# Side-chain substitutions in a minibinder against a DUF2023 protein

The target is a DUF2023 domain-containing protein from Bacteroidales, and the sequence used may be just one domain of it.

Target sequence: MRVFFHLIYEYKKGVRSLVLCTLPGEYEDKVRWKLGKNSINYKISHLKNGNINVFFGKEECLLVANAICGDKPLNLLTPEEDFILGILLGYSVCEQCNRYSKRQKKSINTLCLA

Starting minibinder, 63 residues: GLTPEEREELRDYLEAMRAGRRYLAENPFPASEAAVVEGLQRRIDRDDELYREEFARARRARQ

Backbone model:
């Protein structure tokens, strides 16, 4: 929860336009209350392991994120979807290129082994 | 000039940038999100341009 509150502080300072935070599912009600109280737009996705993924930020950024991933588990995103989502979250373009290349090479090796 | 490892890294980087641009072009977003999508395009285009200049400079140095 301390990390979540810090991310809200960063968002309110304008450091980020869209934030992704993963939390235990037991915190869902508190998360909804805190974001609602601050008039922050959000979307919560439930994971199989009992955790939740919380996207919060500017409405237009949330809509783009939802168009990319919908309710899909993030580990099932294509390399392209993962790349663009990372850029949208404000992560380094260079880091996202490295992630893309690793995922692309892993997919190629899997096909070759078949 | 670039080492073989640097050339492979540059190729991988440019391929990732091309894939990102293709995704944005082939997957239309609602017009209300156009500013966000344009911002993503600008970030990709700027970084692609910088890397292409570095690659071209290395090639000229080898001639």
């Amino acid at each position: 929860m301390r990390v979540f509150f810090h991310l809200i502080y960063e968002y309110k300072k304008g450091v980020r336009s869209l934030v992704l935070c993963t939390l235990p599912g037991e915190y869902e009600d508190k998360v909804r209350w805190k974001l609602g109280k601050n008039s922050i737009n959000y979307k919560i996705s439930h994971l199989k392991n009992g955790n939740i993924n919380v996207f919060f930020g500017k409405e237009e950024c949330l809509l783009v994120a939802n168009a990319i991933c919908g309710d899909k588990p993030l580990n099932l995103l294509t390399p392209e979807e993962d790349f663009i989502l990372g850029i949208l979250l404000g992560y380094s373009v260079c880091e996202q290129c490295n992630r893309y290349s690793k995922r692309q090479k892993k997919s190629i090796n899997t096909l070759c082994l078949a | 000039g670039l080492t073989p490892e640097e050339r492979e890294e540059l190729r991988d980087y440019l391929e990732a940038m091309r894939a990102g641009r293709r995704y944005l072009a082939e997957n239309p977003f609602p017009a209300s999100e156009a500013a966000v999508v344009e911002g993503l395009q600008r970030r990709i285009d700027r970084d692609d341009e910088l890397y292409r200049e570095e690659f071209a400079r290395a090639r000229r140095a080898r001639q």

The target's site is mostly helical. It includes nonpolar residues such as V64, F83, I84, I87, L88 and V93, along with E60, E80, E81, Y100 and K105. The binder meets it with two helices and the loop between them.

All structures are computed rather than measured, and each effect on binding is a judgment drawn from a predicted interface. Each variant is made from and compared with the baseline, the best design up to that point.

## Variant 1: V36->L

Binder V36, in helix 2, rests against target E60, C61 and V64. Leucine here is computed to be unfavorable, so valine stays. L36 keeps those neighbors and also reaches target L88. The added contact brings no benefit, perhaps because the longer side chain crowds a space that valine already fills.

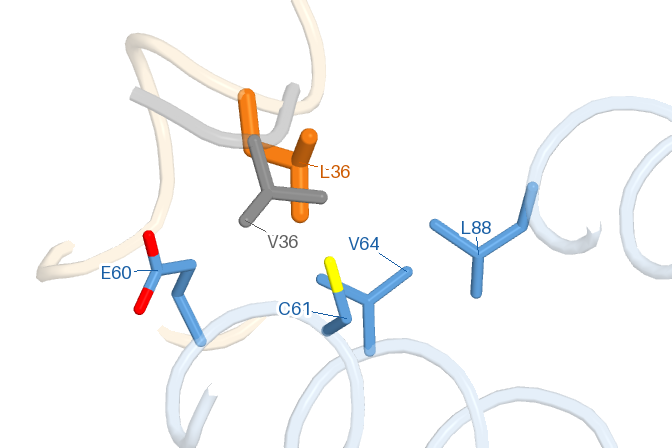
V36->L, with the old side chain in gray, the new one in orange, and target E60, C61, V64 and L88 in blue. Only one of the repeated predictions is pictured each time, with dashes for its possible hydrogen bonds; the text counts only contacts that most of the models share.

## Variant 2: A19->L

In helix 1, binder A19 lies against target Y100. The substitution is computed to be strongly unfavorable and is dropped. The variant has no reliable placement on the target, which suggests that the space beside Y100 fits a methyl group but not leucine.

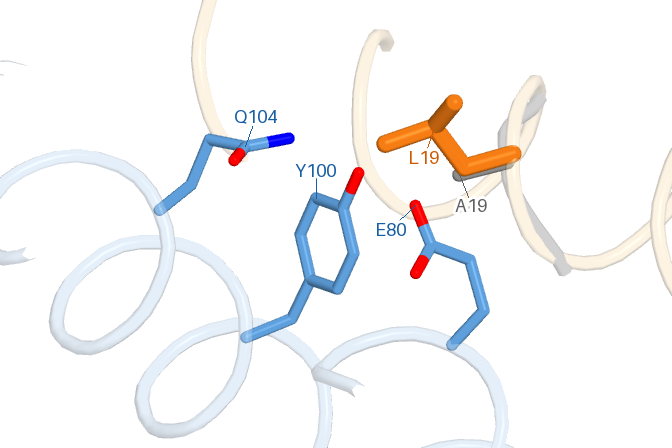
A19->L laid onto the earlier design's pose, with target E80, Y100 and Q104.

## Variant 3: E8->G

Binder E8, early in helix 1, forms a salt bridge with target K105. Glycine is computed to be unfavorable, and E8 is retained. G8 makes no stable contact with the target. Losing the charge pair is the likely cost, and glycine may also loosen the helix.

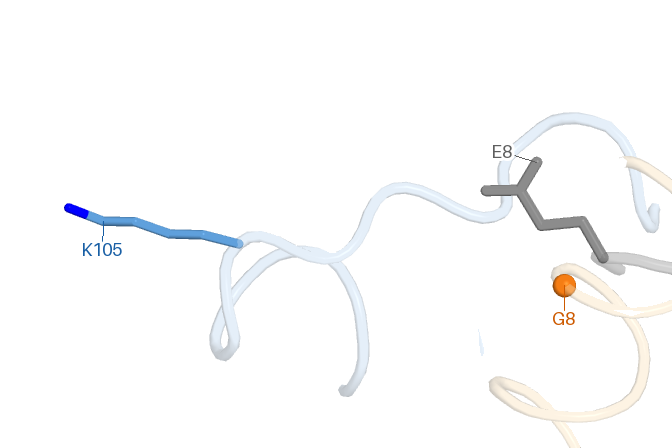
E8->G beside target K105.

## Variant 4: G20->F

Binder G20, in helix 1, only grazes target F83 and I84. The computed effect of phenylalanine is strongly unfavorable, leaving the baseline as it is. No convincing complex emerges. Glycine probably lets the helix approach the target more closely than a ring would allow.

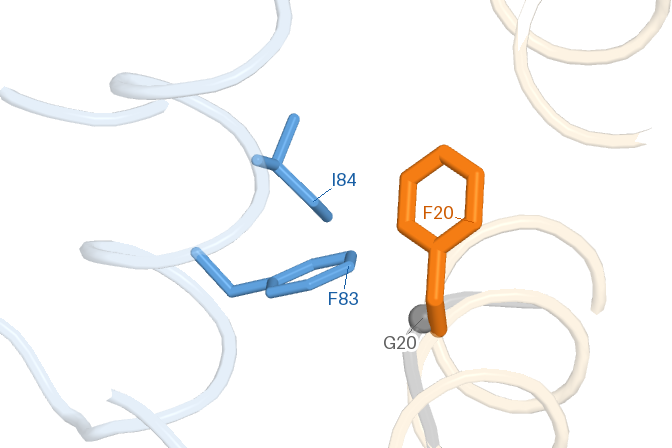
G20->F with target F83 and I84.

## Variant 5: Y51->I

In helix 2, binder Y51 makes only glancing contact with target C94. Isoleucine is computed to be strongly favorable, and Y51->I enters the baseline. I51 has no persistent target contact in this model, so the contacts do not explain the gain. One possibility is that removing the bulky ring lets the rest of the helix settle better.

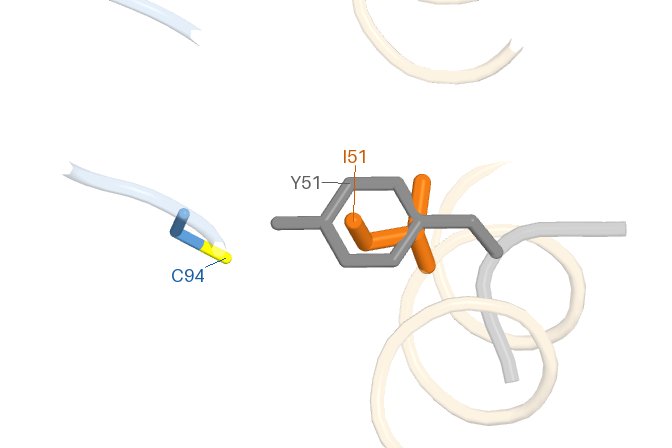
Y51->I near target C94.

## Variant 6: L40->F

Binder L40, in helix 2, nestles against target I87 and L88. This substitution is computed to be highly unfavorable and is not kept. The binder can no longer be placed with confidence. Both side chains are hydrophobic, so the likely problem is the size and flat shape of the ring.

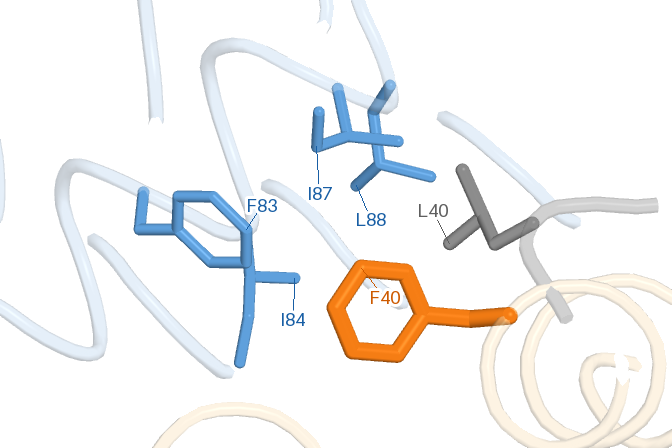
L40->F among target F83, I84, I87 and L88.

## Variant 7: Y13->Q

Binder Y13, in helix 1, leans on target C97. With glutamine the result is computed to be strongly unfavorable, so tyrosine remains. Q13 holds no lasting target contact, and the binder shifts. Binder E8 and D12 lose their salt bridges to target K105, and binder M17 loses contact with target C97. The aromatic ring appears to help hold helix 1 in register.

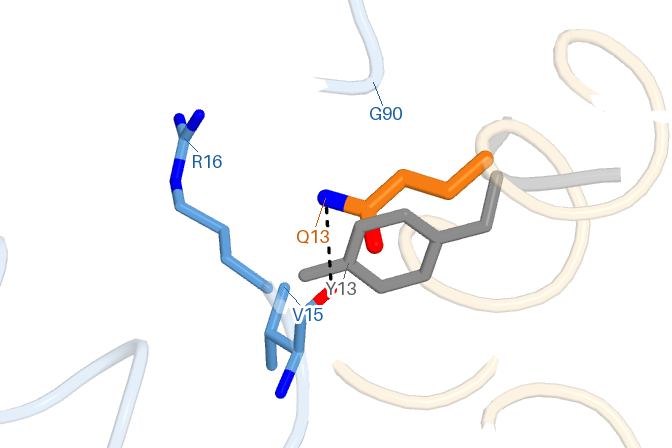
Y13->Q with the old binder laid onto the new pose, showing target V15, R16 and G90.

## Variant 8: Y23->M

Binder Y23, in helix 1, lies across target E80, E81 and I84. Methionine is computed to be very unfavorable and is set aside. The prediction yields no dependable binding arrangement. A flexible chain may be a poor replacement for a broad ring with a polar tip on this partly acidic, partly nonpolar surface.

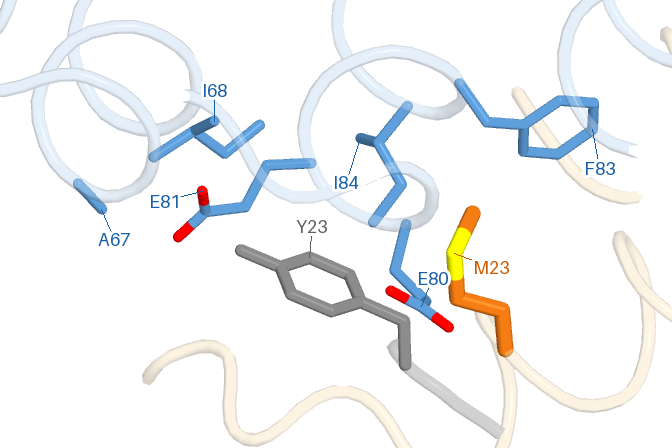
Y23->M with target A67, I68, E80, E81, F83 and I84.

## Variant 9: E33->Y

In the binder's loop, E33 contacts target E60, L63 and V64. The change is computed to be strongly unfavorable, and the baseline stands. Where the variant sits on the target is uncertain. Tyrosine removes a negative charge near target E60, but its ring is plausibly too large for the position.

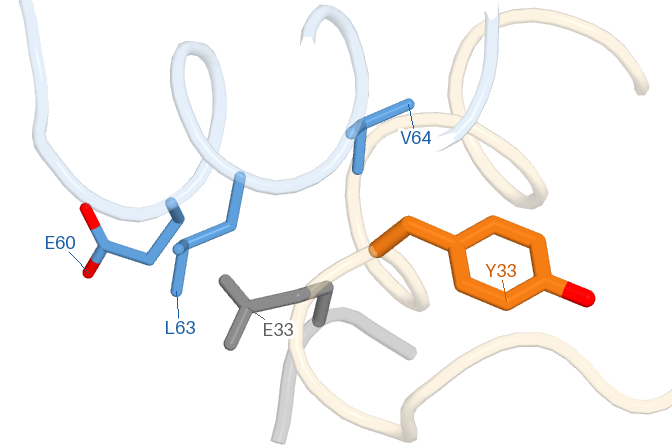
E33->Y laid onto the earlier design's pose, with target E60, L63 and V64.

## Variant 10: I44->W

Binder I44, in helix 2, presses against target F83. Tryptophan is computed to be highly unfavorable, so isoleucine is kept. No well-defined complex is predicted. The large indole may prop helix 2 away from the target's hydrophobic surface.

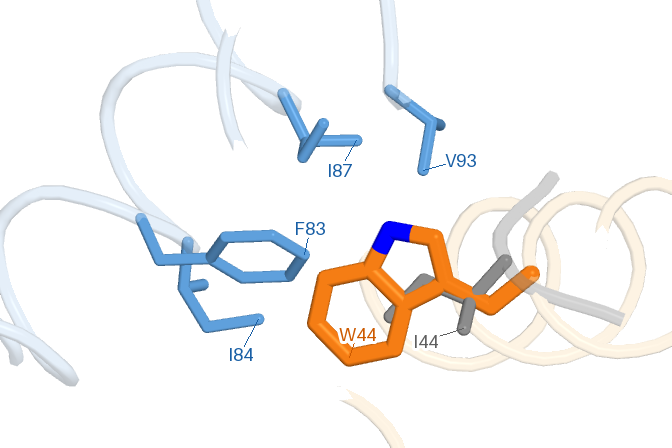
I44->W laid onto the earlier design's pose, with target F83, I84, I87 and V93.

## Variant 11: D47->A

Binder D47, in helix 2, sits against target V93. Alanine is computed to be favorable, and D47->A joins Y51->I in the baseline. A47 still touches V93, while binder I44 gains contact with target I87. Alanine probably avoids the cost of holding a carboxylate against a nonpolar side chain, and its preference for helices may also help.

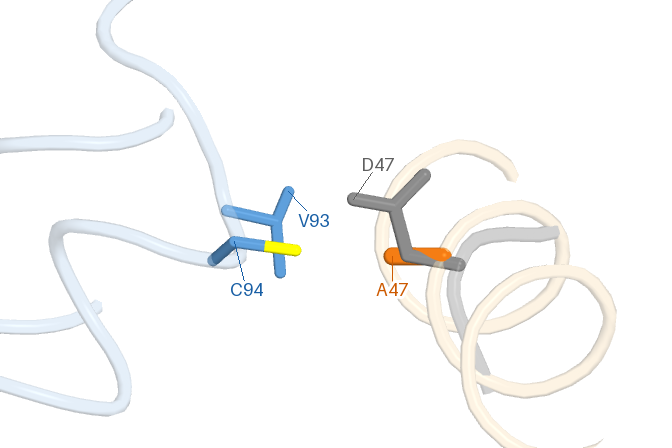
D47->A beside target V93 and C94.

## Variant 12: R43->D

In helix 2, binder R43 hydrogen-bonds to the backbone of target I87 and Y91 and also lies against I87. The substitution is computed to be roughly neutral, and the baseline keeps arginine. D43 loses the hydrogen bonds and only brushes target I87 and V93. The contacts do not account for this tolerance, though hydrogen bonds can contribute little overall when water can replace them.

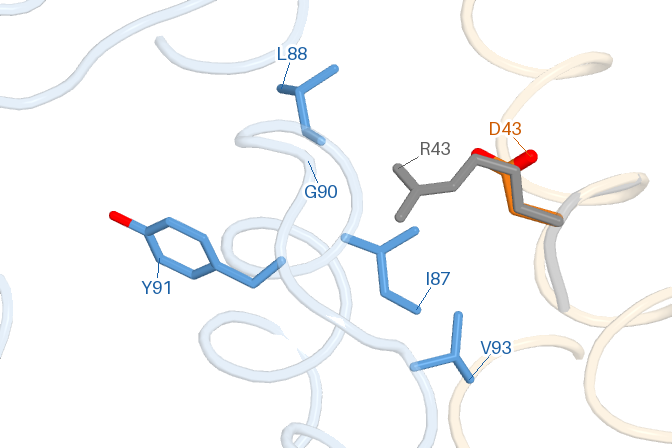
R43->D with target I87, L88, G90, Y91 and V93.

## Variant 13: L24->R

Binder L24, in helix 1, contacts target I84. Arginine here is computed to be strongly unfavorable and is discarded. The model finds no trustworthy position for the binder. A long, charged side chain likely suits I84 much less well than leucine does.

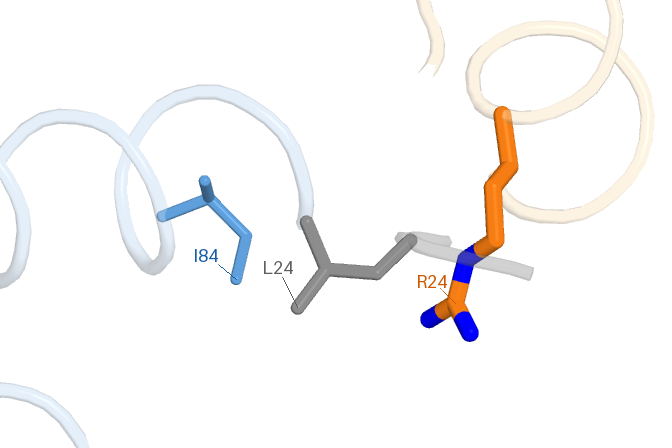
L24->R laid onto the earlier design's pose, with target I84.

## Variant 14: Y23->M

This substitution is now made on the baseline carrying both Y51->I and D47->A, where binder Y23 still spans target E80, E81 and I84. It is again computed to be very unfavorable, and tyrosine stays. The binding arrangement is once more unresolved, suggesting that alanine at binder position 47 does not make up for the missing ring.

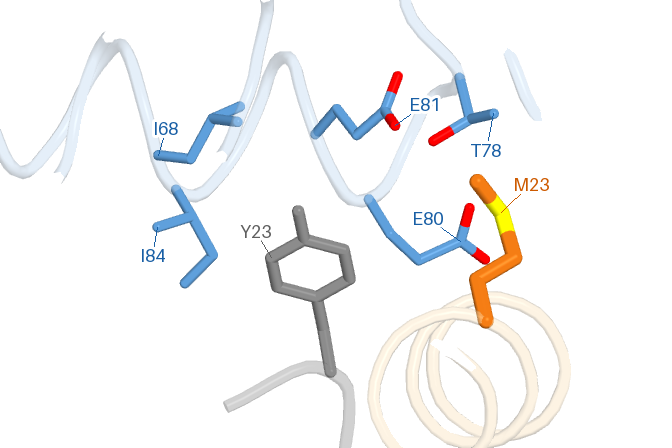
Y23->M laid onto the earlier design's pose, with target I68, T78, E80, E81 and I84.

## Variant 15: F29->I

Binder F29, in the loop, covers target V64, A67 and I68. The computed outcome is strongly unfavorable, so F29 is retained. I29 only skims V64 and A67, the binder moves, and binder M17 loses contact with target V93. Isoleucine seems to lack the reach needed to anchor the loop.

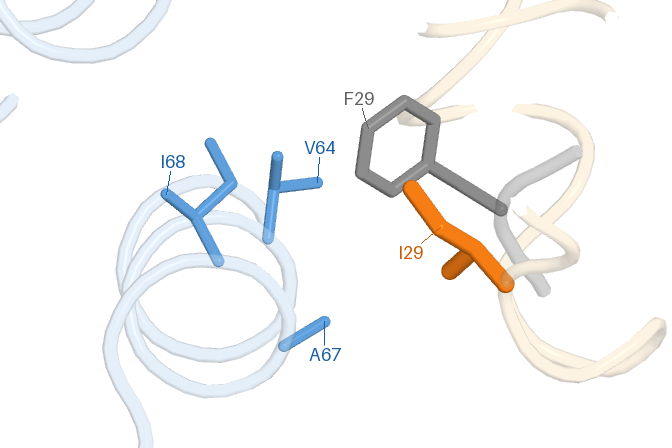
F29->I with target V64, A67 and I68.

## Variant 16: E33->A

Binder E33 lies in the loop against target E60, L63 and V64. Alanine is computed to be favorable and is carried into the baseline. A33 touches only target E60, and binder F29 loses contact with target I68. The gain may come from relieving repulsion with E60. Tyrosine also removes the charge but fares badly, so small size probably matters too.

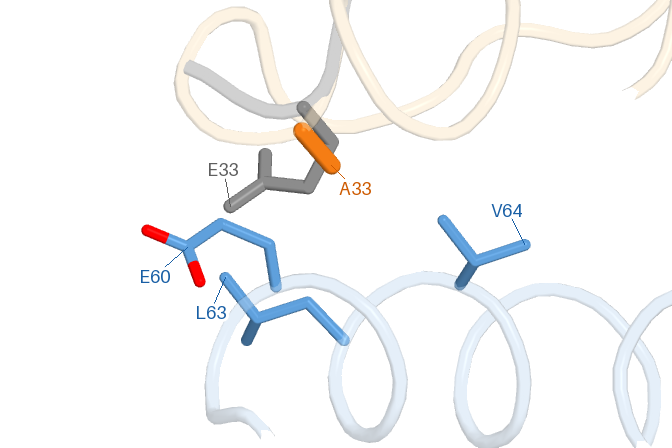
E33->A with target E60, L63 and V64.

## The resulting design

The best design overall is variant 16, which combines E33->A, D47->A and Y51->I.

Final sequence: GLTPEEREELRDYLEAMRAGRRYLAENPFPASAAAVVEGLQRRIDRADELIREEFARARRARQ

Relative to the start, this combination is computed to be strongly favorable, and its interface is predicted with confidence. In this model, binder Y13 and I51 both rest against target C94, and binder P30 contacts target L63.

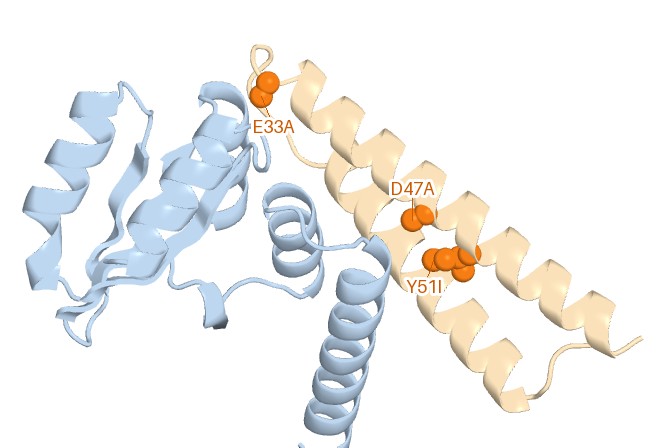
The whole final complex, with the target in pale blue, the binder in pale orange, and the side chains from E33->A, D47->A and Y51->I as orange spheres.

## What this target wants from a binder

The predictions favor a closely fitted, largely hydrophobic face. Aromatic binder residues appear to anchor it: Y13 at target C97, Y23 across target E80, E81 and I84, and F29 on target V64 and A67. Aliphatic side chains fill in the rest, with binder L24 at target I84, V36 at target V64, L40 at target I87 and L88, and I44 at target F83 and I87.

Small residues are favored at binder positions 19, 20, 33 and 47, and isoleucine is preferred to tyrosine at 51. An acidic side chain is favored at binder position 8, opposite target K105, while alanine does better than an acid beside target E60 or V93. The hydrogen bonds from binder R43 appear dispensable.

The predictions argue against adding bulk at binder positions 19, 20, 33, 36, 40 or 44, placing arginine against target I84, or giving up the rings at binder positions 13, 23 and 29.